Designing a nanobody against ribonuclease VapC

The target was ribonuclease VapC from unclassified Candidatus Omnitrophota.

Target sequence: MTFLDTNVILRYFVWDDPVKGERARRLFARIHAGRERVMTSVLVVAEVVWVAESQYGYPKVKLIELLQRFLNTPNLEIDRKDLLLAAVNLFELQPIDFIDAYHAVLMQTLGIQQIYSYDTDFDHVAGLRRIEP

Starting nanobody, numbered sequentially along the chain: QVQLVESGGGLVQAGGSLRLSCAASGSITSNDPFGWYRQAPGKQRELVAAINSIDKTFYADSVKGRFTLSRDNAKNTVYLQMNSLKPEDTAVYYCNVDFSIDYWGQGTQVTVSS

Structure prediction before any mutation:
Amino acid sequence: MTFLDTNVILRYFVWDDPVKGERARRLFARIHAGRERVMTSVLVVAEVVWVAESQYGYPKVKLIELLQRFLNTPNLEIDRKDLLLAAVNLFELQPIDFIDAYHAVLMQTLGIQQIYSYDTDFDHVAGLRRIEP
Amino acid sequence: QVQLVESGGGLVQAGGSLRLSCAASGSITSNDPFGWYRQAPGKQRELVAAINSIDKTFYADSVKGRFTLSRDNAKNTVYLQMNSLKPEDTAVYYCNVDFSIDYWGQGTQVTVSS
Repeated sequence: MTFLDTNVILRYFVWDDPVKGERARRLFARIHAGRERVMTSVLVVAEVVWVAESQYGYPKVKLIELLQRFLNTPNLEIDRKDLLLAAVNLFELQPIDFIDAYHAVLMQTLGIQQIYSYDTDFDHVAGLRRIEP
Repeated sequence: QVQLVESGGGLVQAGGSLRLSCAASGSITSNDPFGWYRQAPGKQRELVAAINSIDKTFYADSVKGRFTLSRDNAKNTVYLQMNSLKPEDTAVYYCNVDFSIDYWGQGTQVTVSS
């Protein structure tokens, strides 16, 4: 079992460095073939999305494509991948960012309906009540 | 499933030009990344040129300034214009969609005679 870090994922999907990108593609080929099993964390997924958006200018449709391809990679273990997949669906349907969508899904799973936040984007999420401190 | 058809290879003298085409069909979206690879006899397949999903292009150092990659998204086709060809460019050229692990075309032979 090997941990998959943010920068390797970005080299594969963004492909801004052809040497590292090709090496990452070969790694993903071994993962798909079942020759390697990898895991990563929700924090890595969040970082990948943030970097793709902020540094590489990915529009929402491209972020969704990246997430769907990555999260459906075989032999990839992520704790609470179910929440990440649900967050992709909410991200597609609502005018909120992916991290906010993840937290909305987490709150729904835990039965939490109130959030302390200055971010008015949460006012658009059905079933959530935003309050300020 | 995606199907890839490379074409445009052939025999050409050193200094000549060729234009390769890669037509993709099947379940593929516009602006998907494309890459051209080549494999000479007895060597590993190497990247030649690529375009990523944000339309940024990359070239191997050995082909910079001689090869130009372009894309026609309406036709799902990528082109590789190869100018100032050298005998070292002799290889089977393959296209690849989405930097895919499994979707390789049959390739097109380019032979550059001295």

All structures and binding effects described here were computed, and confirming them would take experiments.

The first variant made the CDR3 changes Ser100→Gly and Ile101→Gly, and it was disfavored by the calculation relative to the starting design. Ser100 had only grazed the target's Arg25, but Ile101 had rested against its Phe28, Ala29 and His32. The variant could not be placed reliably on the target. Removing that packing while loosening the loop with adjacent glycines may have been the cost.

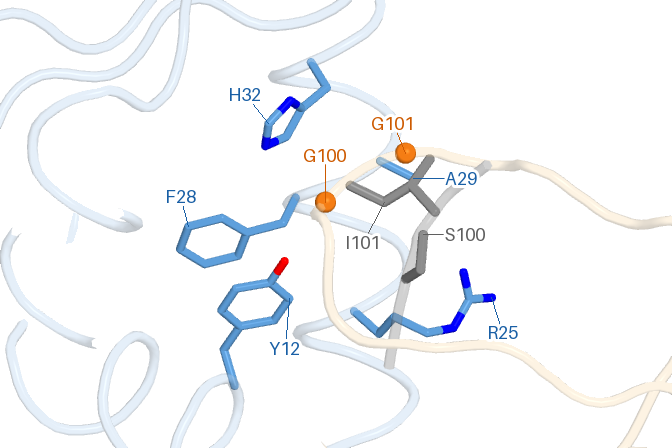
Ser100→Gly and Ile101→Gly, with old side chains in gray, new ones in orange, and target residues including Arg25, Phe28, Ala29 and His32 in blue. These views use one predicted model apiece and draw its polar contacts as dashes; only those that persist from model to model count as bonds in the text.

Asn31→Lys, Phe58→Ile, Phe99→Tyr and Ile101→Asn together were inferior to the starting design by the score. Both phenylalanines had leaned on the target's Trp15, and the change at 101 put a polar amide where a hydrophobic side chain had been packed. No trustworthy binding arrangement emerged, so the harm could not be traced to one change.

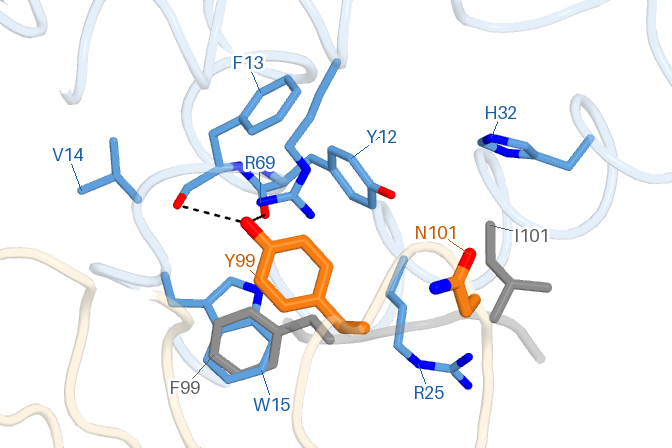
Phe99→Tyr and Ile101→Asn, with target residues including Tyr12, Trp15 and His32.

A variant with Asn31→Thr and Ser100→Ala was favored by the calculation and became the running best. In CDR1, Asn31 had merely brushed the target's Lys62, whereas Thr31 lay against it and hydrogen-bonded to target Glu65. Threonine offers both a methyl group and a hydroxyl, which plausibly suited this charged stretch of helix. Ala100 held no lasting contact. Elsewhere, the binder's Asp32 gained a salt bridge to target Arg69, and its Ser53 gained hydrogen bonds to the backbone of target Val14.

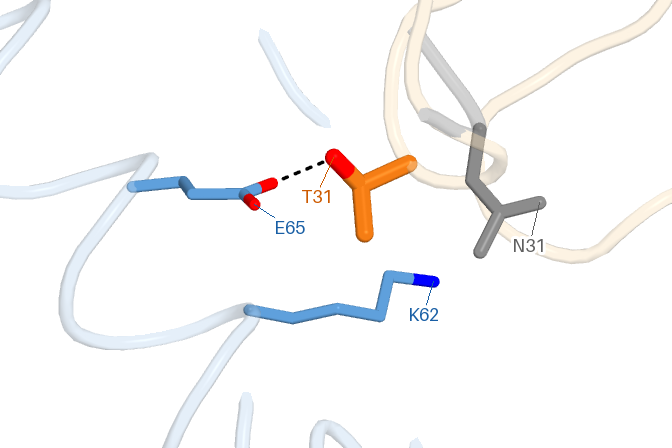
Asn31→Thr beside target Lys62 and Glu65, with the old binder laid onto the new pose.

Ser53→Lys, Ile54→Leu and Phe58→Met, all in CDR2, were strongly disfavored against the running best. Ser53 had hydrogen-bonded to the target's Val14, Tyr58 and Lys62, and Ile54 had rested on its Tyr56. The new complex was too uncertain to read, though a long, positive lysine may have fitted poorly so near target Lys62.

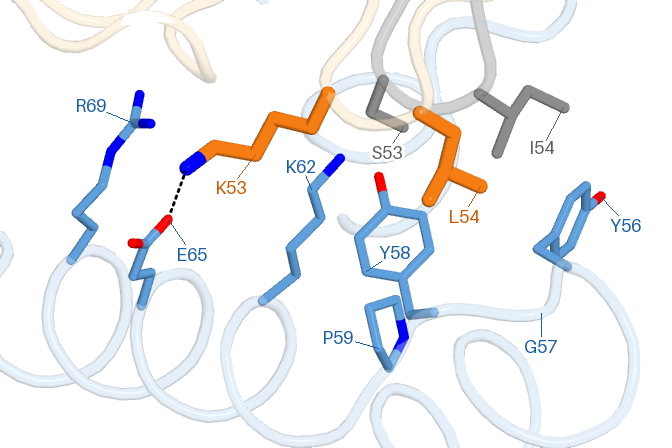
Ser53→Lys and Ile54→Leu, with target residues including Tyr56, Tyr58 and Lys62.

The combination of Thr31→Tyr, Ser53→Asn, Phe58→Leu and Asp98→Asn was far inferior by the score. Tyr31 still lay against the target's Lys62 but lost the hydrogen bond to its Glu65, and neutral Asn98 gave up a salt bridge to its Arg69. Asn53 remained well connected and Leu58 kept the phenylalanine's partners, so the lost polar links at 31 and 98 were the likelier causes.

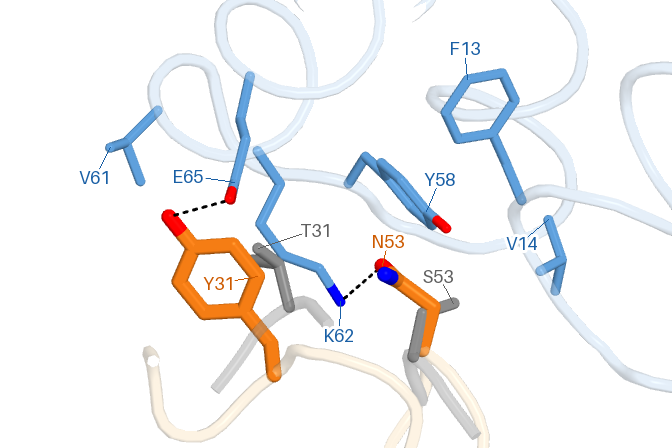
Ser53→Asn and Thr31→Tyr, with target residues including Val14, Tyr58, Lys62 and Glu65.

Next came Asp32→Gln, Phe58→Asn, Asn96→His and Asp98→Ser, which the calculation disfavored heavily. This removed both aspartates that had paired with the target's Arg69, along with the ring that had covered its Trp15, Asp16 and Pro18. Those losses may have added up, but there was no dependable structure to show it.

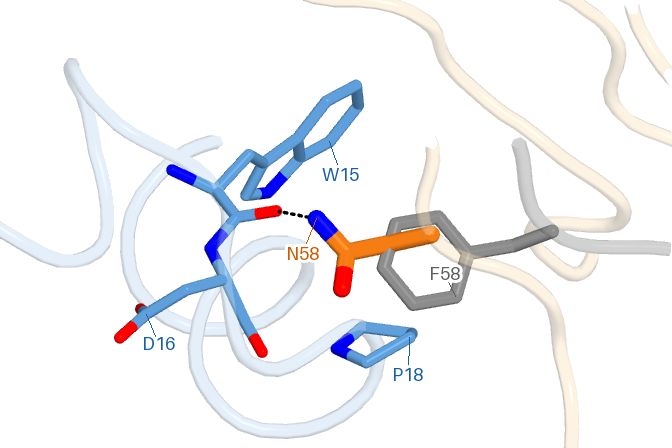
Phe58→Asn, with target Trp15, Asp16 and Pro18.

With Ile54→Tyr and Phe99→Val, the design was far inferior to the running best by the score. Ile54 had sat against the target's Tyr56, while Phe99 had only skimmed its Tyr12. The variant's placement was unresolved, and these modest contacts did not explain so large a drop.

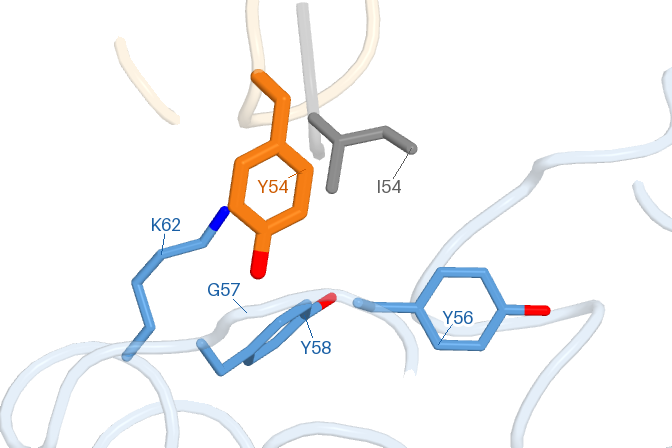
Ile54→Tyr near target Tyr56, Gly57, Tyr58 and Lys62, with the variant laid onto the earlier design's pose.

Ile54→Pro, Phe99→Met, Ile101→Phe and Asp102→Ile were strongly disfavored by the calculation. Ile101 had nestled among the target's Tyr12, Phe28, Ala29 and His32, where a larger ring may not have fitted, and proline could have constrained CDR2 awkwardly. Without a reliable model of the complex, both ideas remained guesses.

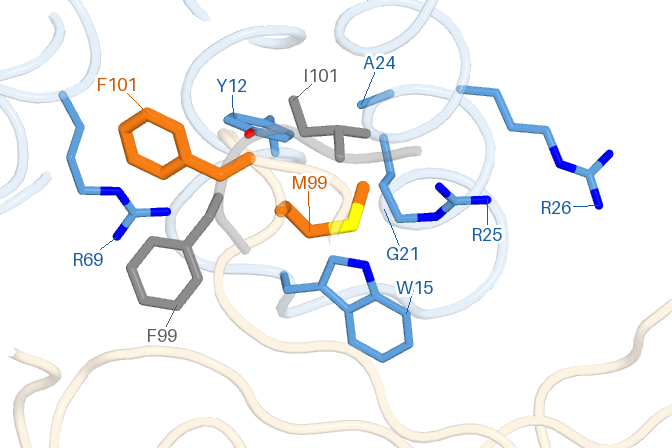
Ile101→Phe and Phe99→Met, with the variant laid onto the earlier design's pose near target residues including Tyr12, Trp15 and Arg25.

The CDR3 changes Asp98→Ser, Ala100→Ile and Ile101→Gly proved superior by the score, and all were carried forward. Ser98 traded the salt bridge with the target's Arg69 for packing against its Tyr12. Ile100 now leaned on that arginine, whose long carbon stem can accommodate a hydrophobic neighbor, while Gly101 surrendered most of the old isoleucine's contacts.

CDR1 adjusted too: Ser30 gained a hydrogen bond to target Lys62, Thr31 shifted its packing to target Glu65 and Leu66, and Asp32 no longer sat close to the like charge of that glutamate. Ser98 and Gly101 had each appeared in a disfavored variant, so their value probably depended on the accompanying changes.

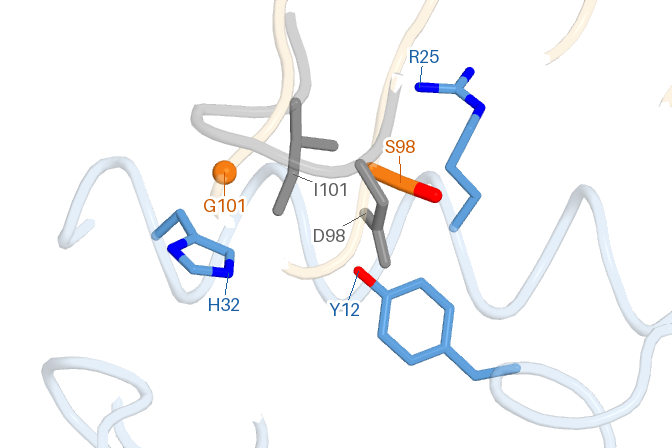
Ile101→Gly and Asp98→Ser near target Tyr12, Arg25 and His32, with the old binder laid onto the new pose.

Thr31→Leu with Asp102→Val was disfavored relative to the new running best. Leu31 had no hydroxyl to offer the target's Glu65 and made no stable contact. Val102 still touched target Ala29 but could not keep the aspartate's salt bridge to target Arg25. Added contacts with the target's Trp15 apparently did not repay these losses.

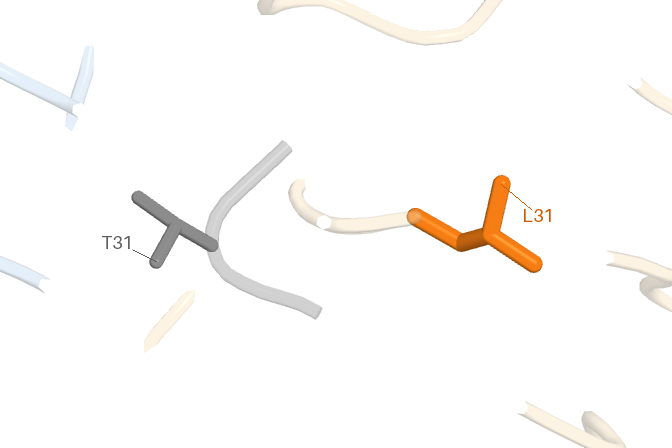
Thr31→Leu, with the old binder laid onto the new pose and no target residue close enough to be drawn.

A variant carrying Thr29→Gly, Ser30→Lys and Ala50→Gly was inferior by the score. The hydrogen bonds from Thr29 to target Arg69 and from Ser30 to target Lys62 disappeared, and Gly50 scarcely reached target Trp15 without alanine's methyl group. Lys30 may also have been repelled by the target's lysine.

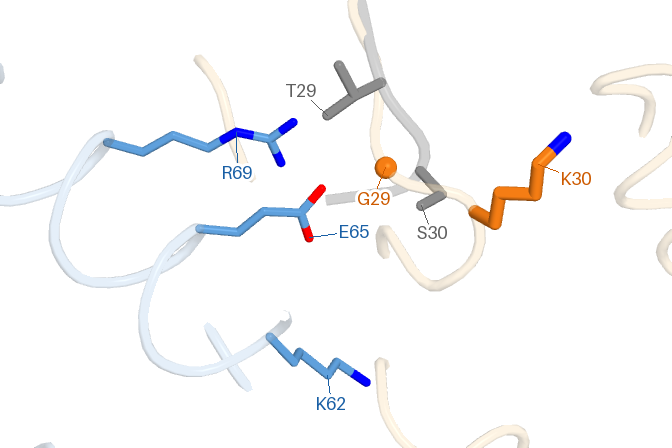
Thr29→Gly and Ser30→Lys, with target Lys62, Glu65 and Arg69.

Thr31→Asn, Asn52→His, Phe58→Pro and Ile100→Ser were disfavored by a wide margin. The replaced residues had spanned the interface, with Thr31 bonded to target Glu65, Asn52 bonded to the backbone of target Val14, Phe58 on target Trp15 and Ile100 on target Arg69. Disturbing them all at once may explain why no convincing complex was predicted.

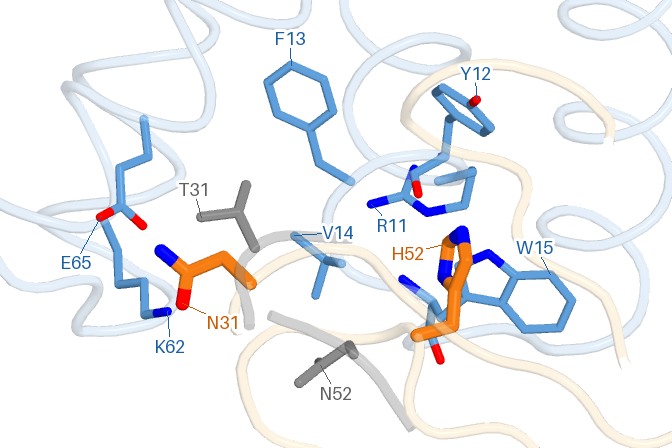
Thr31→Asn and Asn52→His, with the variant laid onto the earlier design's pose near target residues including Val14, Lys62 and Glu65.

Pairing Ser30→Asn with Ser53→Asp gave a design far inferior by the score. Asn30 lost the hydrogen bond to the target's Lys62, and the binder's Thr31 and Phe99 both came away from target Leu66. Asp53 kept its backbone bond to that lysine and even added packing and a hydrogen bond with target Tyr58. The losses seemingly outweighed this local gain, though they did not clearly account for the size of the fall.

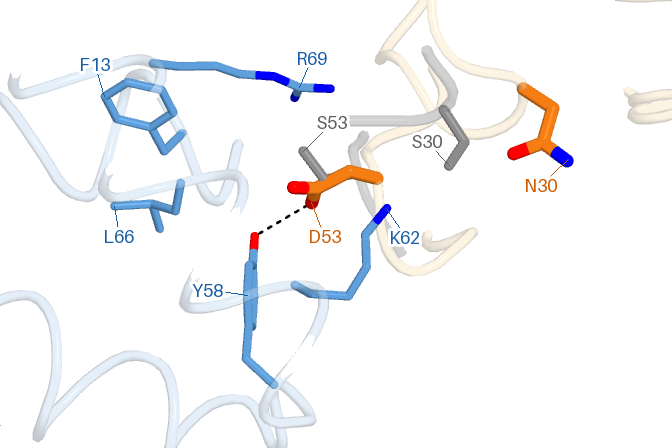
Ser53→Asp and Ser30→Asn, with target residues including Tyr58, Lys62 and Leu66.

Ser53→Ala and Phe58→Thr were favored by the calculation and joined the running best. Ala53 made only light contact, without the serine's backbone bond to target Lys62. Thr58 stayed against target Pro18 and exchanged broader aromatic packing for a hydrogen bond to the backbone of target Trp15. The binder's Pro33, Leu47 and Asn52 gained packing against the target's Trp15, Pro18 and Val14, respectively, suggesting that this pair let neighboring residues settle closer.

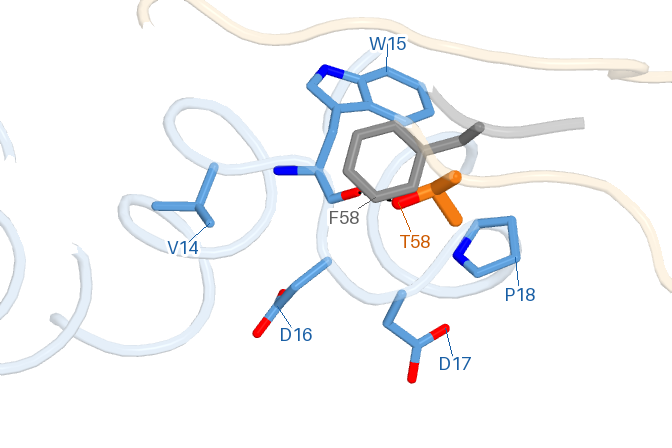
Phe58→Thr, with target residues Val14 through Pro18.

A variant with Asp32→Asn, Pro33→Ile, Asp55→Gly and Lys56→Arg was superior by the score and was kept. Asn32 gave up the salt bridge to target Arg69, but Thr31 gained a hydrogen bond to that arginine, and Thr29 switched from it to target Glu65. Ile33 packed against target Trp15 as proline had, perhaps fitting the flat ring better. Gly55 made no lasting contact, and Arg56 only grazed target Tyr56. The binder's Ser27 and Thr58 lost hydrogen bonds, so the contacts pointed to no single cause for the gain.

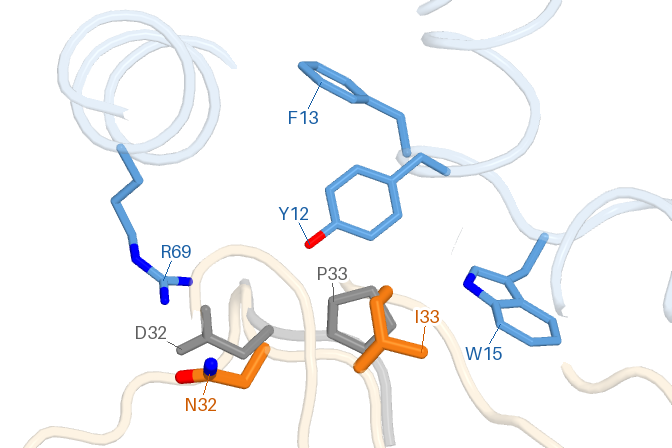
Pro33→Ile and Asp32→Asn, with target Tyr12, Phe13, Trp15 and Arg69.

That variant was the best overall, far superior to the starting design by the score and with a confidently predicted interface.

Final nanobody: QVQLVESGGGLVQAGGSLRLSCAASGSITSTNIFGWYRQAPGKQRELVAAINAIGRTTYADSVKGRFTLSRDNAKNTVYLQMNSLKPEDTAVYYCNVSFIGDYWGQGTQVTVSS

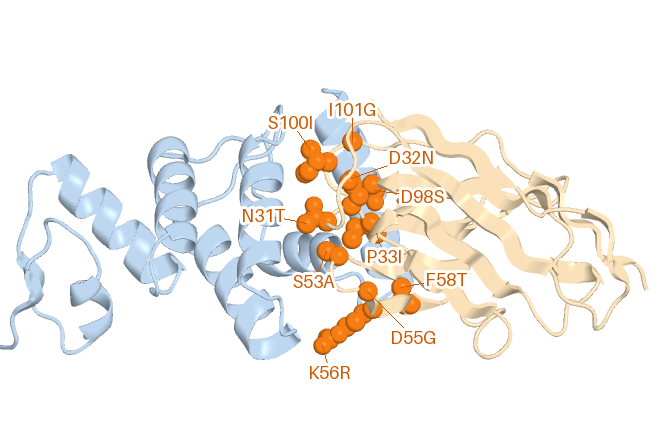
The whole final complex, with the target in pale blue, the binder in pale orange and side chains that differ from the start as orange spheres.

Because changes always came in groups, the preferences at individual positions are inferences. In CDR1, the predictions favored small hydroxyl-bearing residues, Thr29, Ser30 and Thr31, facing the target's Lys62, Glu65 and Arg69. Around the target's Trp15 and Pro18 they favored aliphatic packing from Ile33, Leu47 and Ala50, with a compact Thr58. Nearby, Asn52 hydrogen-bonded to target Val14 and Tyr58, a small Ala53 reached target Lys62 through its backbone, and hydrophobic Ile54 lay against target Tyr58.

In CDR3, the favored arrangement placed the hydrophobic Phe99 and Ile100 against the target's Arg69, with backbone hydrogen bonds to that residue and to target Tyr12. The Phe99 ring also reached target Tyr12, Phe13 and Leu66, and small residues flanked the pair at 98 and 101. The target's Arg25 was met by acidic Asp102 and the framework's Tyr37 and Trp104, with Tyr37 also bonding to target Glu22.

The predictions disfavored variants that stripped the hydroxyls from binder positions 29 to 31, put anything larger than serine at 53, replaced Ile54 or Phe99, or made 102 hydrophobic. Salt bridges to the target's Arg69 appeared dispensable, provided that packing and hydrogen bonds took their place.